# Substitutions in an antibody against a Deinococcus dehydratase

A tyrosine in a loop near the N terminus marks this site on the target, 4a-hydroxytetrahydrobiopterin dehydratase from Deinococcus. It offers the binder, an antibody Fv, both an aromatic ring and an accessible backbone.

Target: MSYDPRMAYDPSRLLSDGDVQARKAPGWWGDDGRLWREYTFDTYKSGVEFAVKVAAQAEAQNHHPDILIGYRKVKVSYFTHDAGGITDLDIAGSAAVNALYGE

Starting design: VH: EVQLVQSGAEVKKPGESLNISCKASGYTFTKHLLAWVRQLPGKGLEWMGIINPKNSKTRYSPSFQGQVTISADKSISTAYLQWRSLKASDSAVYYCARGPTDEDDKGLWGRGTLVTVSS VL: QSVLTQPPSVSGAPGQRVTISCAGSSSNSLGGYVVYWYQQLPGTAPKLLIYGNDKRPSGVPDRFSGSKSGTSASLAITGLQAEDEADYYCQSYDESRGGHGVFGTGTKVTVL

The predicted pose of the binder on its target:
């Protein structure tokens, strides 16, 4: 069984705050209408390399988070702009980014 | 009691403007997206566009982008479909619809608004 | 405008099983998007039969079932009844303009 659930995106269905809390990947926060997590790294360079992997995955999935590269930290934030809120695609993104980080 | 109530049938001439409405009741209007669907006489369903009533963000089918305006007034739980200048080819039934929700697995459809545009 | 292809009609005797296919065009693969199914009785508004590819709303009989495999979807009606005579539409999304909705061409089900 593939771990990555098939991307069954429904752009006509917004998730409630309760659904986001129940379904977000570990370590992620679902506040202020966005789904986000900040990852930490031993070096600045490894953070940048991680951000590049997140960007490559986003291009392959045609669903793009905001990526903020700080000193040895990378914050990834999902929001479905076309729907104006959080959808299943953002939830799937949170799990996929965790997998890139090794979780 | 959960329903979408659409405005009544319209008979118009080419070039006239039109604003038809869809009033939601029995659910929280701003928590769910609302779509408009056209059905030409004797034809199938066409997806026109969708709106998030909380922030008024819209998304249109390419065929309808620039042809109609979808809007909402959240203070009265009402969505609108608007034309600036009607064409005879706009004659159709127009539906508003809301998909299933986490609290309610039923979709909602209005009964439709018949729009007739003729000389 | 992109469209999902359905057979124009299918028919069956009472009690039989019929299936309706729904296939994407070159600009709509169904691969990334959920599929909805609707029933439209003559002269009435459509009614939701299936959401989320295979989920039935409360009140829809379990003789209706949906499935999705790769780039196509299917609606099955088992135990066909006279009241199932209607038009049926699949609906999904096309990525070409940020995931706008698209309906299938529609299928008339006739009960013999």
């Amino acid at each position: 069984m593939s771990y990555d659930p098939r991307m069954a995106y429904d752009p006509s269905r917004l998730l409630s705050d309760g659904d986001v809390q129940a379904r977000k990947a570990p370590g992620w926060w679902g506040d202020d209408g966005r789904l986000w997590r900040e990852y930490t790294f031993d070096t600045y360079k490894s953070g940048v390399e991680f951000a590049v992997k997140v960007a490559a995955q986003a291009e392959a999935q045609n669903h793009h988070p905001d990526i903020l590269i700080g000193y040895r930290k990378v914050k990834v934030s999902y929001f479905t702009h076309d729907a104006g809120g959080i959808t299943d695609l953002d939830i799937a993104g949170s799990a996929a980014v965790n997998a890139l980080y090794g979780e | 009691e959960v329903q979408l109530v659409q405005s009544g049938a319209e008979v118009k001439k080419p070039g006239e403007s039109l604003n038809i409405s869809c009033k939601a009741s029995g659910y929280t209007f701003t928590k769910h997206l609302l779509a408009w669907v056209r059905q030409l006489p004797g034809k199938g369903l066409e997806w026109m566009g969708i709106i998030n009533p909380k922030n008024s963000k819209t998304r249109y089918s390419p065929s309808f982008q620039g042809q109609v305006t979808i809007s909402a007034d959240k203070s009265i739980s009402t969505a609108y479909l608007q034309w600036r200048s009607l064409k005879a080819s706009d004659s159709a039934v127009y539906y508003c619809a809301r998909g299933p929700t986490d609290e309610d697995d039923k979709g909602l459809w209005g009964r439709g608004t018949l729009v007739t545009v003729s000389s | 405008q992109s469209v999902l292809t359905q057979p124009p009609s299918v028919s069956g005797a009472p009690g039989q099983r019929v299936t309706i296919s729904c296939a994407g065009s070159s600009s709509n693969s169904l691969g990334g998007y959920v599929v909805y199914w609707y029933q439209q009785l003559p002269g009435t508004a459509p009614k939701l039969l299936i959401y989320g590819n295979d989920k039935r709303p409360s009140g829809v009989p379990d003789r209706f079932s949906g499935s999705k495999s790769g780039t196509s979807a299917s609606l099955a009606i088992t135990g066909l009844q006279a009241e199932d005579e209607a038009d049926y539409y699949c609906q999904s999304y096309d990525e070409s303009r940020g995931g706008h909705g698209v309906f299938g061409t529609g299928t008339k089900v006739t009960v013999l």

Numbering is sequential along each chain; binder residues are labelled heavy or light. All structures and binding outcomes here are computed, not measured.

At the start, the light chain meets target Ala8 through Ser12. The heavy chain covers target Pro11 through Leu14 and Asp82 through Gly84.

## Heavy L33M, K57Y and R59Y

Heavy Leu33 in CDR-H1 rests on target Ser12 and Leu14. In CDR-H2, heavy Lys57 grazes target His81 and Gly84, while heavy Arg59 hydrogen-bonds to the target backbone at Pro11 and Asp82. Should all three substitutions be made, recognition is predicted to deteriorate. No reliable pose emerges to show why.

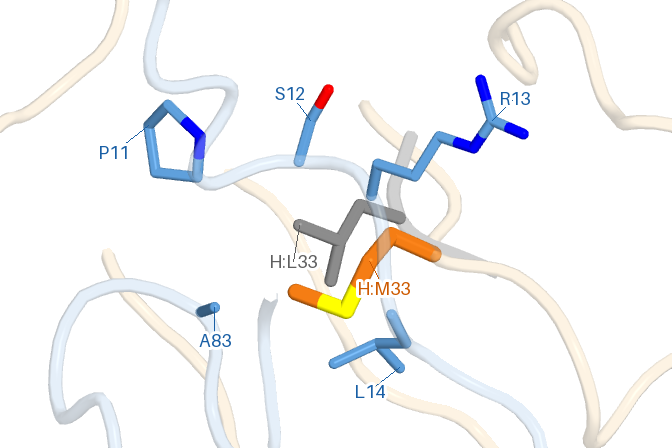
Heavy L33M (old side chain gray, new orange) near target Ser12 and Leu14 (blue). These views use one predicted model apiece and draw its polar contacts as dashes; the text follows the consensus of the predictions, so the two can differ.

## Light V34D

Light Val34 in CDR-L1 lies against target Ala8, Tyr9 and Asp10, pairing backbones with Tyr9. Predicted affinity following V34D turns out lower. The pose is uncertain, but a carboxylate beside target Asp10 may be repelled in this setting.

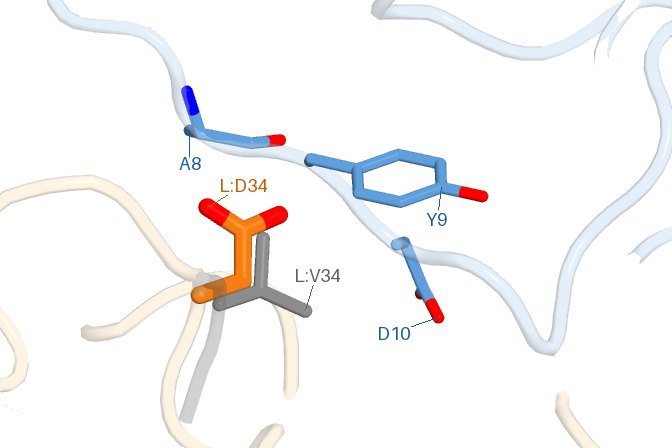
Light V34D, overlaid on the earlier pose, with target Ala8, Tyr9 and Asp10.

## Light G32L

Light Gly32 in CDR-L1 also shares a backbone hydrogen bond with target Tyr9. G32L makes for an essentially unchanged binder in the prediction. Leucine keeps that bond and adds no steady contact, so the starting design stays.

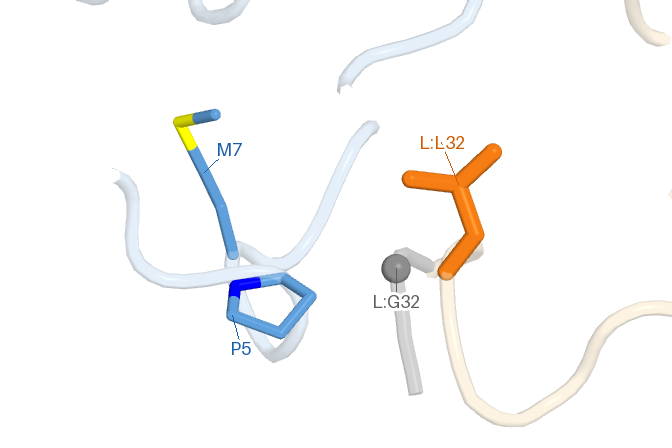
Light G32L with target Pro5 and Met7.

## Heavy D102Y and light Y93F

Heavy Asp102 in CDR-H3 forms a salt bridge with target Arg13 but sits near target Asp19. Light Tyr93 in CDR-L3 covers target Pro11 and Ser12, hydrogen-bonding to the serine. Together, the substitutions strengthen predicted binding and are carried forward.

Heavy Tyr102 lies against target Asp19, light Phe93 keeps the packing without the hydrogen bond, and heavy Lys57 gains a bond to the backbone of target His81. Relief of charge repulsion may help, though neither substitution is isolated.

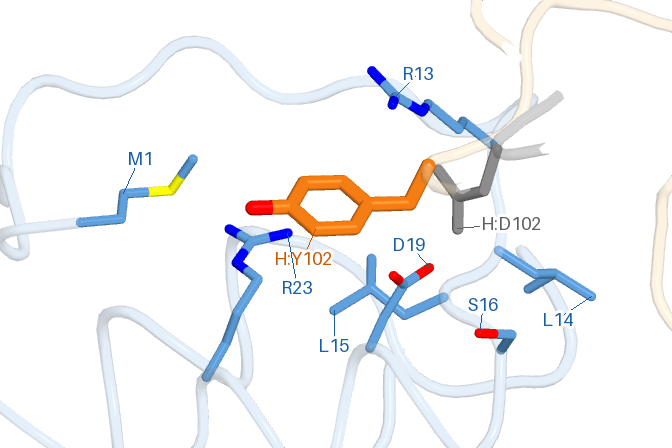
Heavy D102Y with target Arg13, Asp19 and Arg23.

## Heavy K31E, R59I and Y102S

Heavy Lys31 in CDR-H1 brushes target Leu14 and Asp17, heavy Arg59 engages target Pro11 and Asp82, and heavy Tyr102 meets target Asp19. Computed affinity declines from the best design so far. Heavy Ser102 hydrogen-bonds to target Asp19, but heavy Ile59 retains only packing with target Asp82. Losing the arginine's hydrogen bonds or the aromatic ring could be responsible.

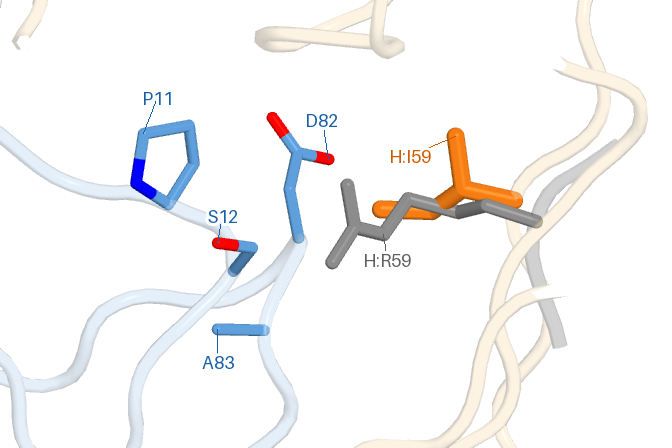
Heavy R59I with target Pro11 and Asp82.

## Light G32E, V34M and G98H

Light Gly32 and Val34 hold the backbone of target Tyr9, and light Gly98 in CDR-L3 skims target Asp82. With these substitutions, recognition is expected to deteriorate. The complex is too uncertain to show whether added bulk or charge is the cause.

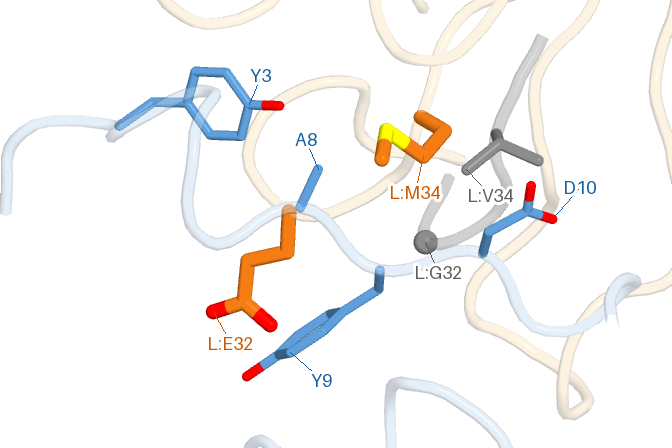
Light V34M and G32E with target Tyr3, Tyr9 and Asp10.

## Light V34D

Now accompanied by heavy Tyr102 and light Phe93, light Val34 still contacts target Ala8 through Asp10. Modelled affinity following V34D turns out far lower. No dependable pose results, and repulsion from target Asp10 remains a possibility.

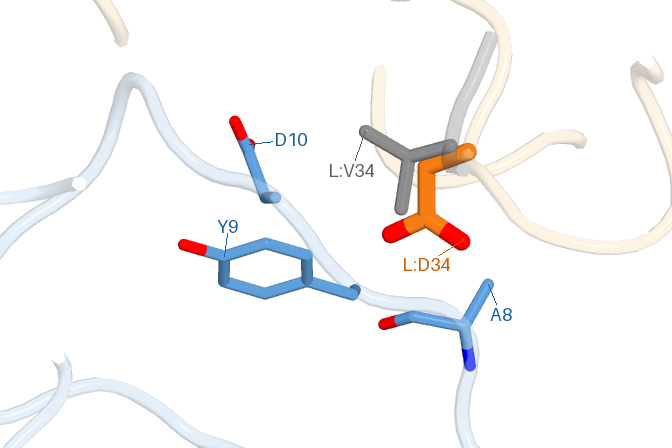
Light V34D placed on the earlier pose beside target Ala8 through Asp10.

## Light V34D and G99H

Light Val34 sits on target Ala8 through Asp10, while light Gly99 in CDR-L3 just reaches target Pro11. The pair makes for a much worse predicted binder, with no settled pose. V34D alone also causes a large drop, so this says little about histidine.

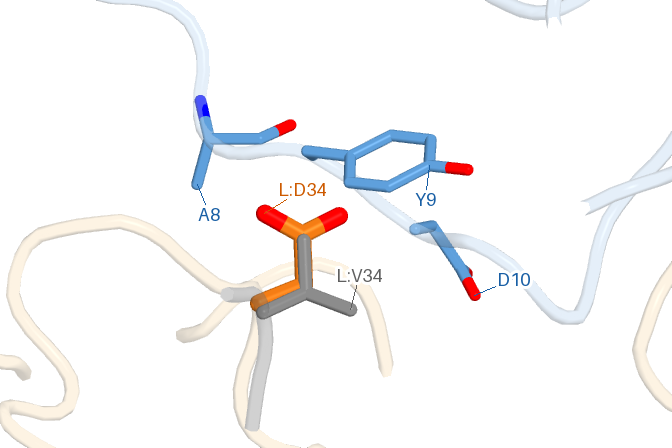
Light V34D superimposed on the earlier pose with target Ala8, Tyr9 and Asp10.

## Light Y33V, Y36R and F93I

Light Tyr33 contacts target Tyr9 and Pro11, light Tyr36 hydrogen-bonds to target Asp10, and light Phe93 covers target Pro11 and Ser12. Replacing all three greatly weakens predicted binding. The geometry is unresolved, but removing these rings plausibly dismantles the surface that cradles the target loop.

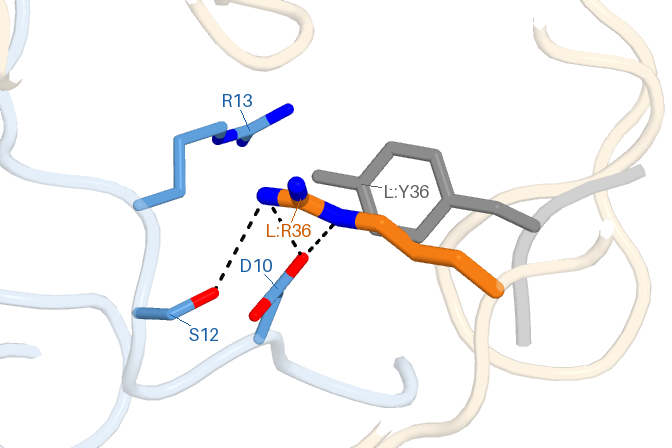
Light Y36R with target Asp10, Ser12 and Arg13.

## Heavy N55G with light Y33H and Y51E

Heavy Asn55 in CDR-H2 grazes target Gly84, and light Tyr51 in the framework grazes target Arg13. Light Tyr33 presses against target Tyr9 and Pro11. Computed affinity falls far below the best design so far. Light Tyr33 has the most contact to lose, but the uncertain structure cannot separate the effects.

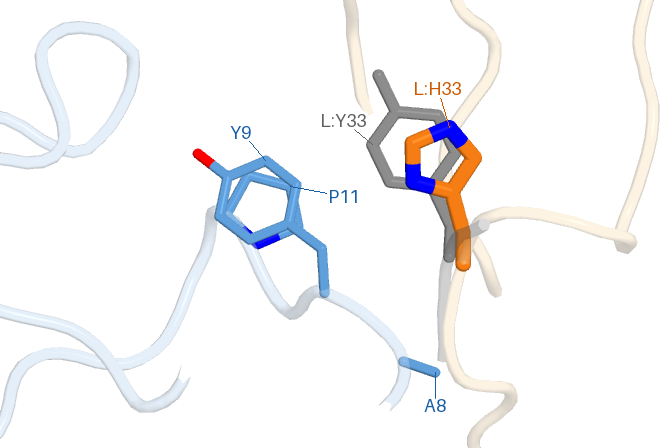
Light Y33H, overlaid on the earlier pose, with target Tyr9 and Pro11.

## Heavy T101K

Heavy Thr101 in CDR-H3 lightly touches target Arg13. Should T101K be made, predicted recognition deteriorates. No trustworthy pose is found; a lysine near that arginine may introduce repulsion.

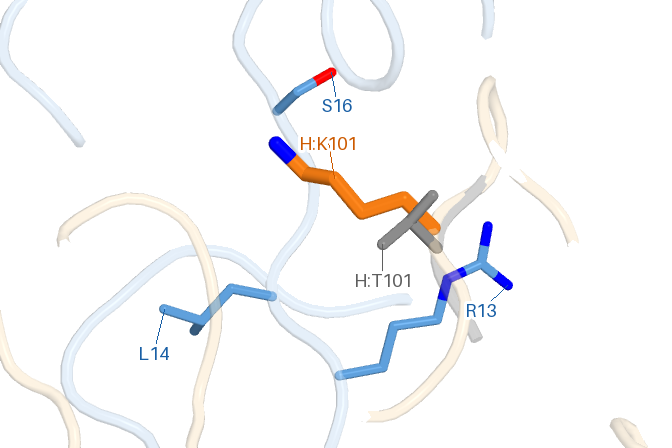
Heavy T101K with target Arg13, Leu14 and Ser16.

## Heavy P100I and light G32L

Heavy Pro100 in CDR-H3 scarcely meets target Arg13, and light Gly32 bonds to the backbone of target Tyr9. Predicted affinity turns out about the same, and the pair is not kept.

Heavy Ile100 packs against target Arg13, and light Leu32 against target Tyr3, Tyr9 and Gln61. Heavy Tyr102 also gains contacts, while heavy Lys57 loses its bond to target His81. More contact need not mean better predicted binding.

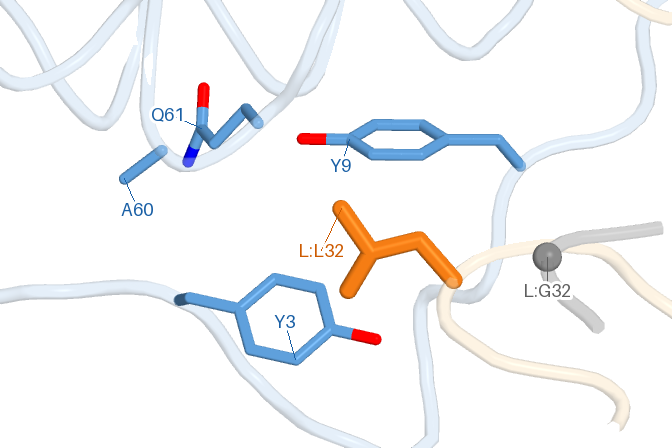
Light G32L with target Tyr3, Tyr9 and Gln61.

## Heavy K57Y and Y102E with light F93Y

Heavy Lys57 bonds to target His81, heavy Tyr102 rests on target Asp19, and light Phe93 on target Pro11 and Ser12. This variant makes for a worse modelled binder. Heavy Tyr57 spreads over target Phe79, His81, Ala83 and Gly84, but heavy Glu102 returns a negative charge beside target Asp19, and heavy Arg59 loses its bond to target Pro11. These costs may outweigh the added packing.

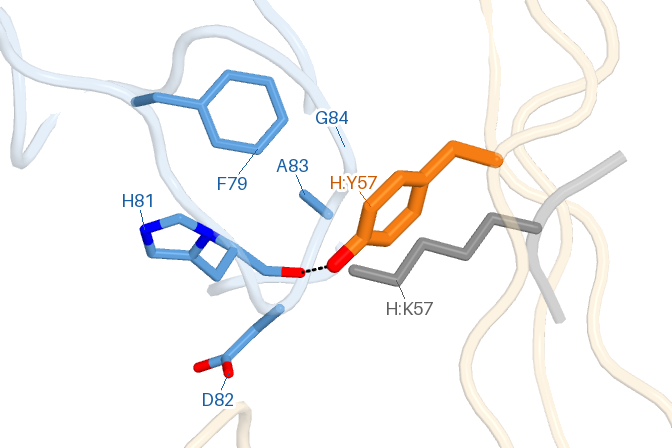
Heavy K57Y with target Phe79, His81 and Gly84.

## Heavy E103N

Heavy Glu103 in CDR-H3 hydrogen-bonds to target Ser16 and lies near target Asp19. E103N leaves predicted binding roughly as is and is not adopted. Asparagine makes no lasting contact, so the lost bond and relieved repulsion may cancel.

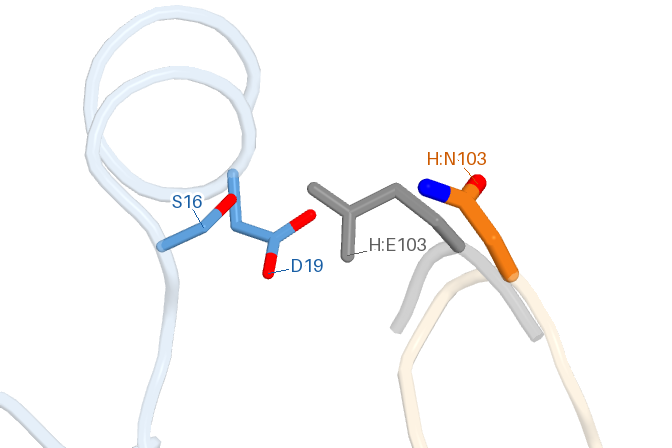
Heavy E103N with target Ser16 and Asp19.

## Light F93H

Light Phe93 spans target Pro11 and Ser12. With F93H, computed affinity declines from the best design so far. Histidine keeps only the proline contact, suggesting that a larger, less polar ring fits better.

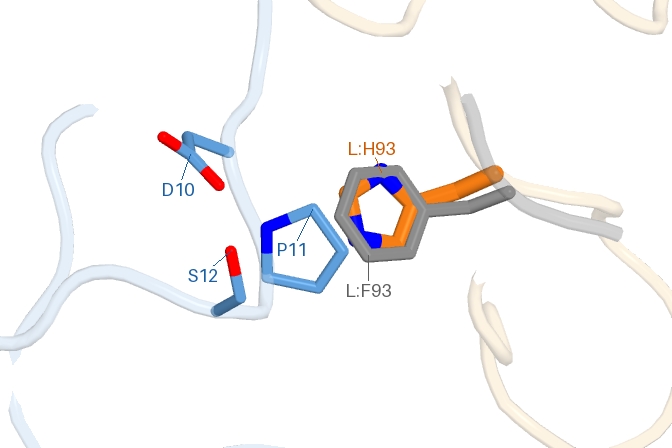
Light F93H with target Asp10, Pro11 and Ser12.

## Heavy P100I with light G32L and V34D

Heavy Pro100 skims target Arg13, while light Gly32 and Val34 pair with the backbone of target Tyr9. Should all three substitutions be made, recognition is predicted to improve greatly. This becomes the best design so far.

Heavy Ile100 meets target Arg13, which gains a hydrogen bond from heavy Tyr102. Light Leu32 trades its backbone bond for packing against target Tyr3 and Tyr9. Light Asp34 keeps valine's contacts and adds a bond to the backbone of target Tyr9, despite nearby target Asp10 and Asp88.

V34D alone is unfavorable and the other two together are neutral, so the gain depends on the combination. The new packing may position the aspartate where its hydrogen bond outweighs repulsion.

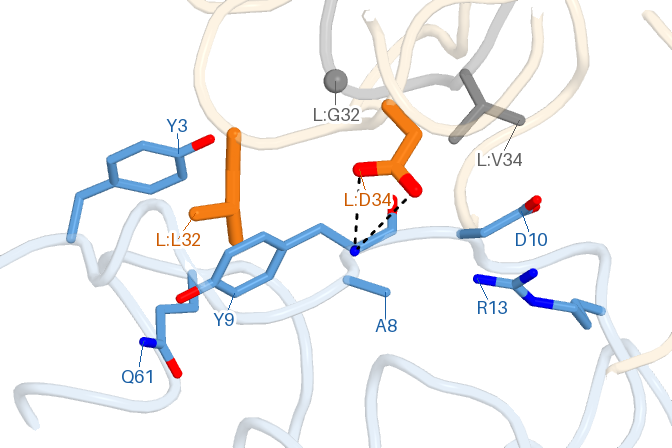
Light V34D and G32L with target Tyr3, Tyr9 and Asp10.

## Light G99H

Light Gly99 makes only glancing contact with target Pro11. Predicted affinity following G99H turns out higher, and the substitution is kept. Histidine packs against target Pro11, His63 and Leu89, and hydrogen-bonds to target Asp82 and the Asn62 backbone. It probably fills space that glycine leaves empty; its earlier poor showing likely reflects unsupported V34D.

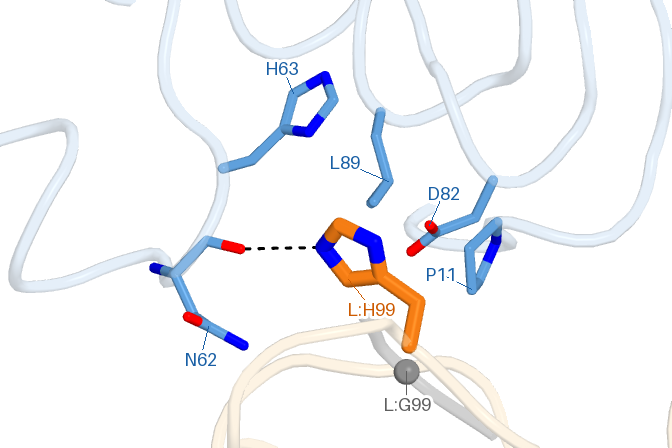
Light G99H with target Pro11, Asn62, His63, Asp82 and Leu89.

## Light E95G

Light Glu95 in CDR-L3 hydrogen-bonds through its backbone to target Asn62. E95G makes for a better predicted binder and is kept. The bond survives, while light Tyr33 exchanges contact with target Leu89 for target Tyr9. Added flexibility or removal of charge may help, but the contacts do not settle the reason.

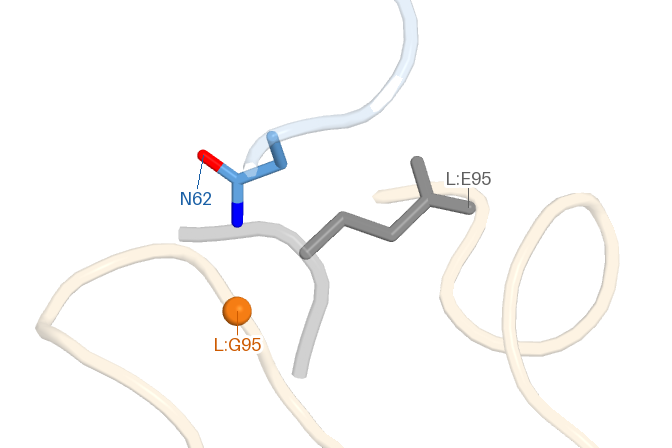
Light E95G with target Asn62.

## What this target wants

The overall best design carries heavy P100I and D102Y with light G32L, V34D, Y93F, E95G and G99H. It is predicted to bind far better than the start, with a confidently modelled interface.

Final design: VH: EVQLVQSGAEVKKPGESLNISCKASGYTFTKHLLAWVRQLPGKGLEWMGIINPKNSKTRYSPSFQGQVTISADKSISTAYLQWRSLKASDSAVYYCARGITYEDDKGLWGRGTLVTVSS VL: QSVLTQPPSVSGAPGQRVTISCAGSSSNSLGLYDVYWYQQLPGTAPKLLIYGNDKRPSGVPDRFSGSKSGTSASLAITGLQAEDEADYYCQSFDGSRGHHGVFGTGTKVTVL

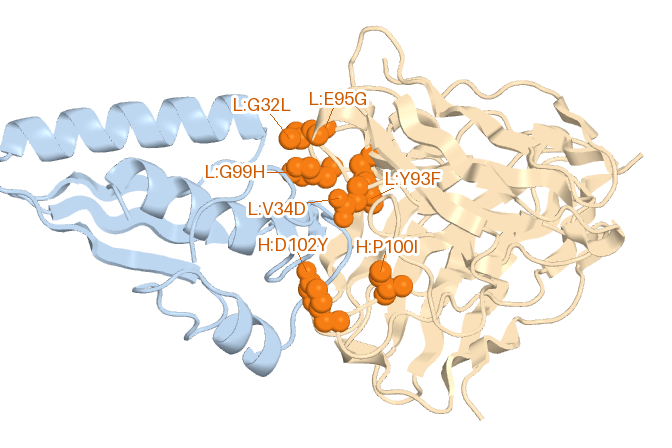
The final complex, with target pale blue, binder pale orange and side chains that differ from the start as orange spheres.

The predictions favor an aromatic cradle around target Tyr9 through Ser12, built from light Tyr33, Tyr36 and Phe93. Beside it, they favor histidine at light 99 for packing and hydrogen bonding, and glycine at light 95, where the backbone makes the contact. Aspartate at light 34 is favored only alongside hydrophobic light Leu32 and heavy Ile100; without that pair, valine does better.

On the heavy chain, the favored designs place neutral, aromatic Tyr102 against target Arg13 and Asp19, keep Leu33 on target Ser12 and Leu14, and retain polar Asn52, Asn55, Lys57 and Arg59 along target Asp82 through Gly84. The predictions disfavor lysine at heavy 101 and histidine at light 93. Less directly, through combined substitutions, they argue against an acid at heavy 102 and against stripping the light chain's aromatic rings.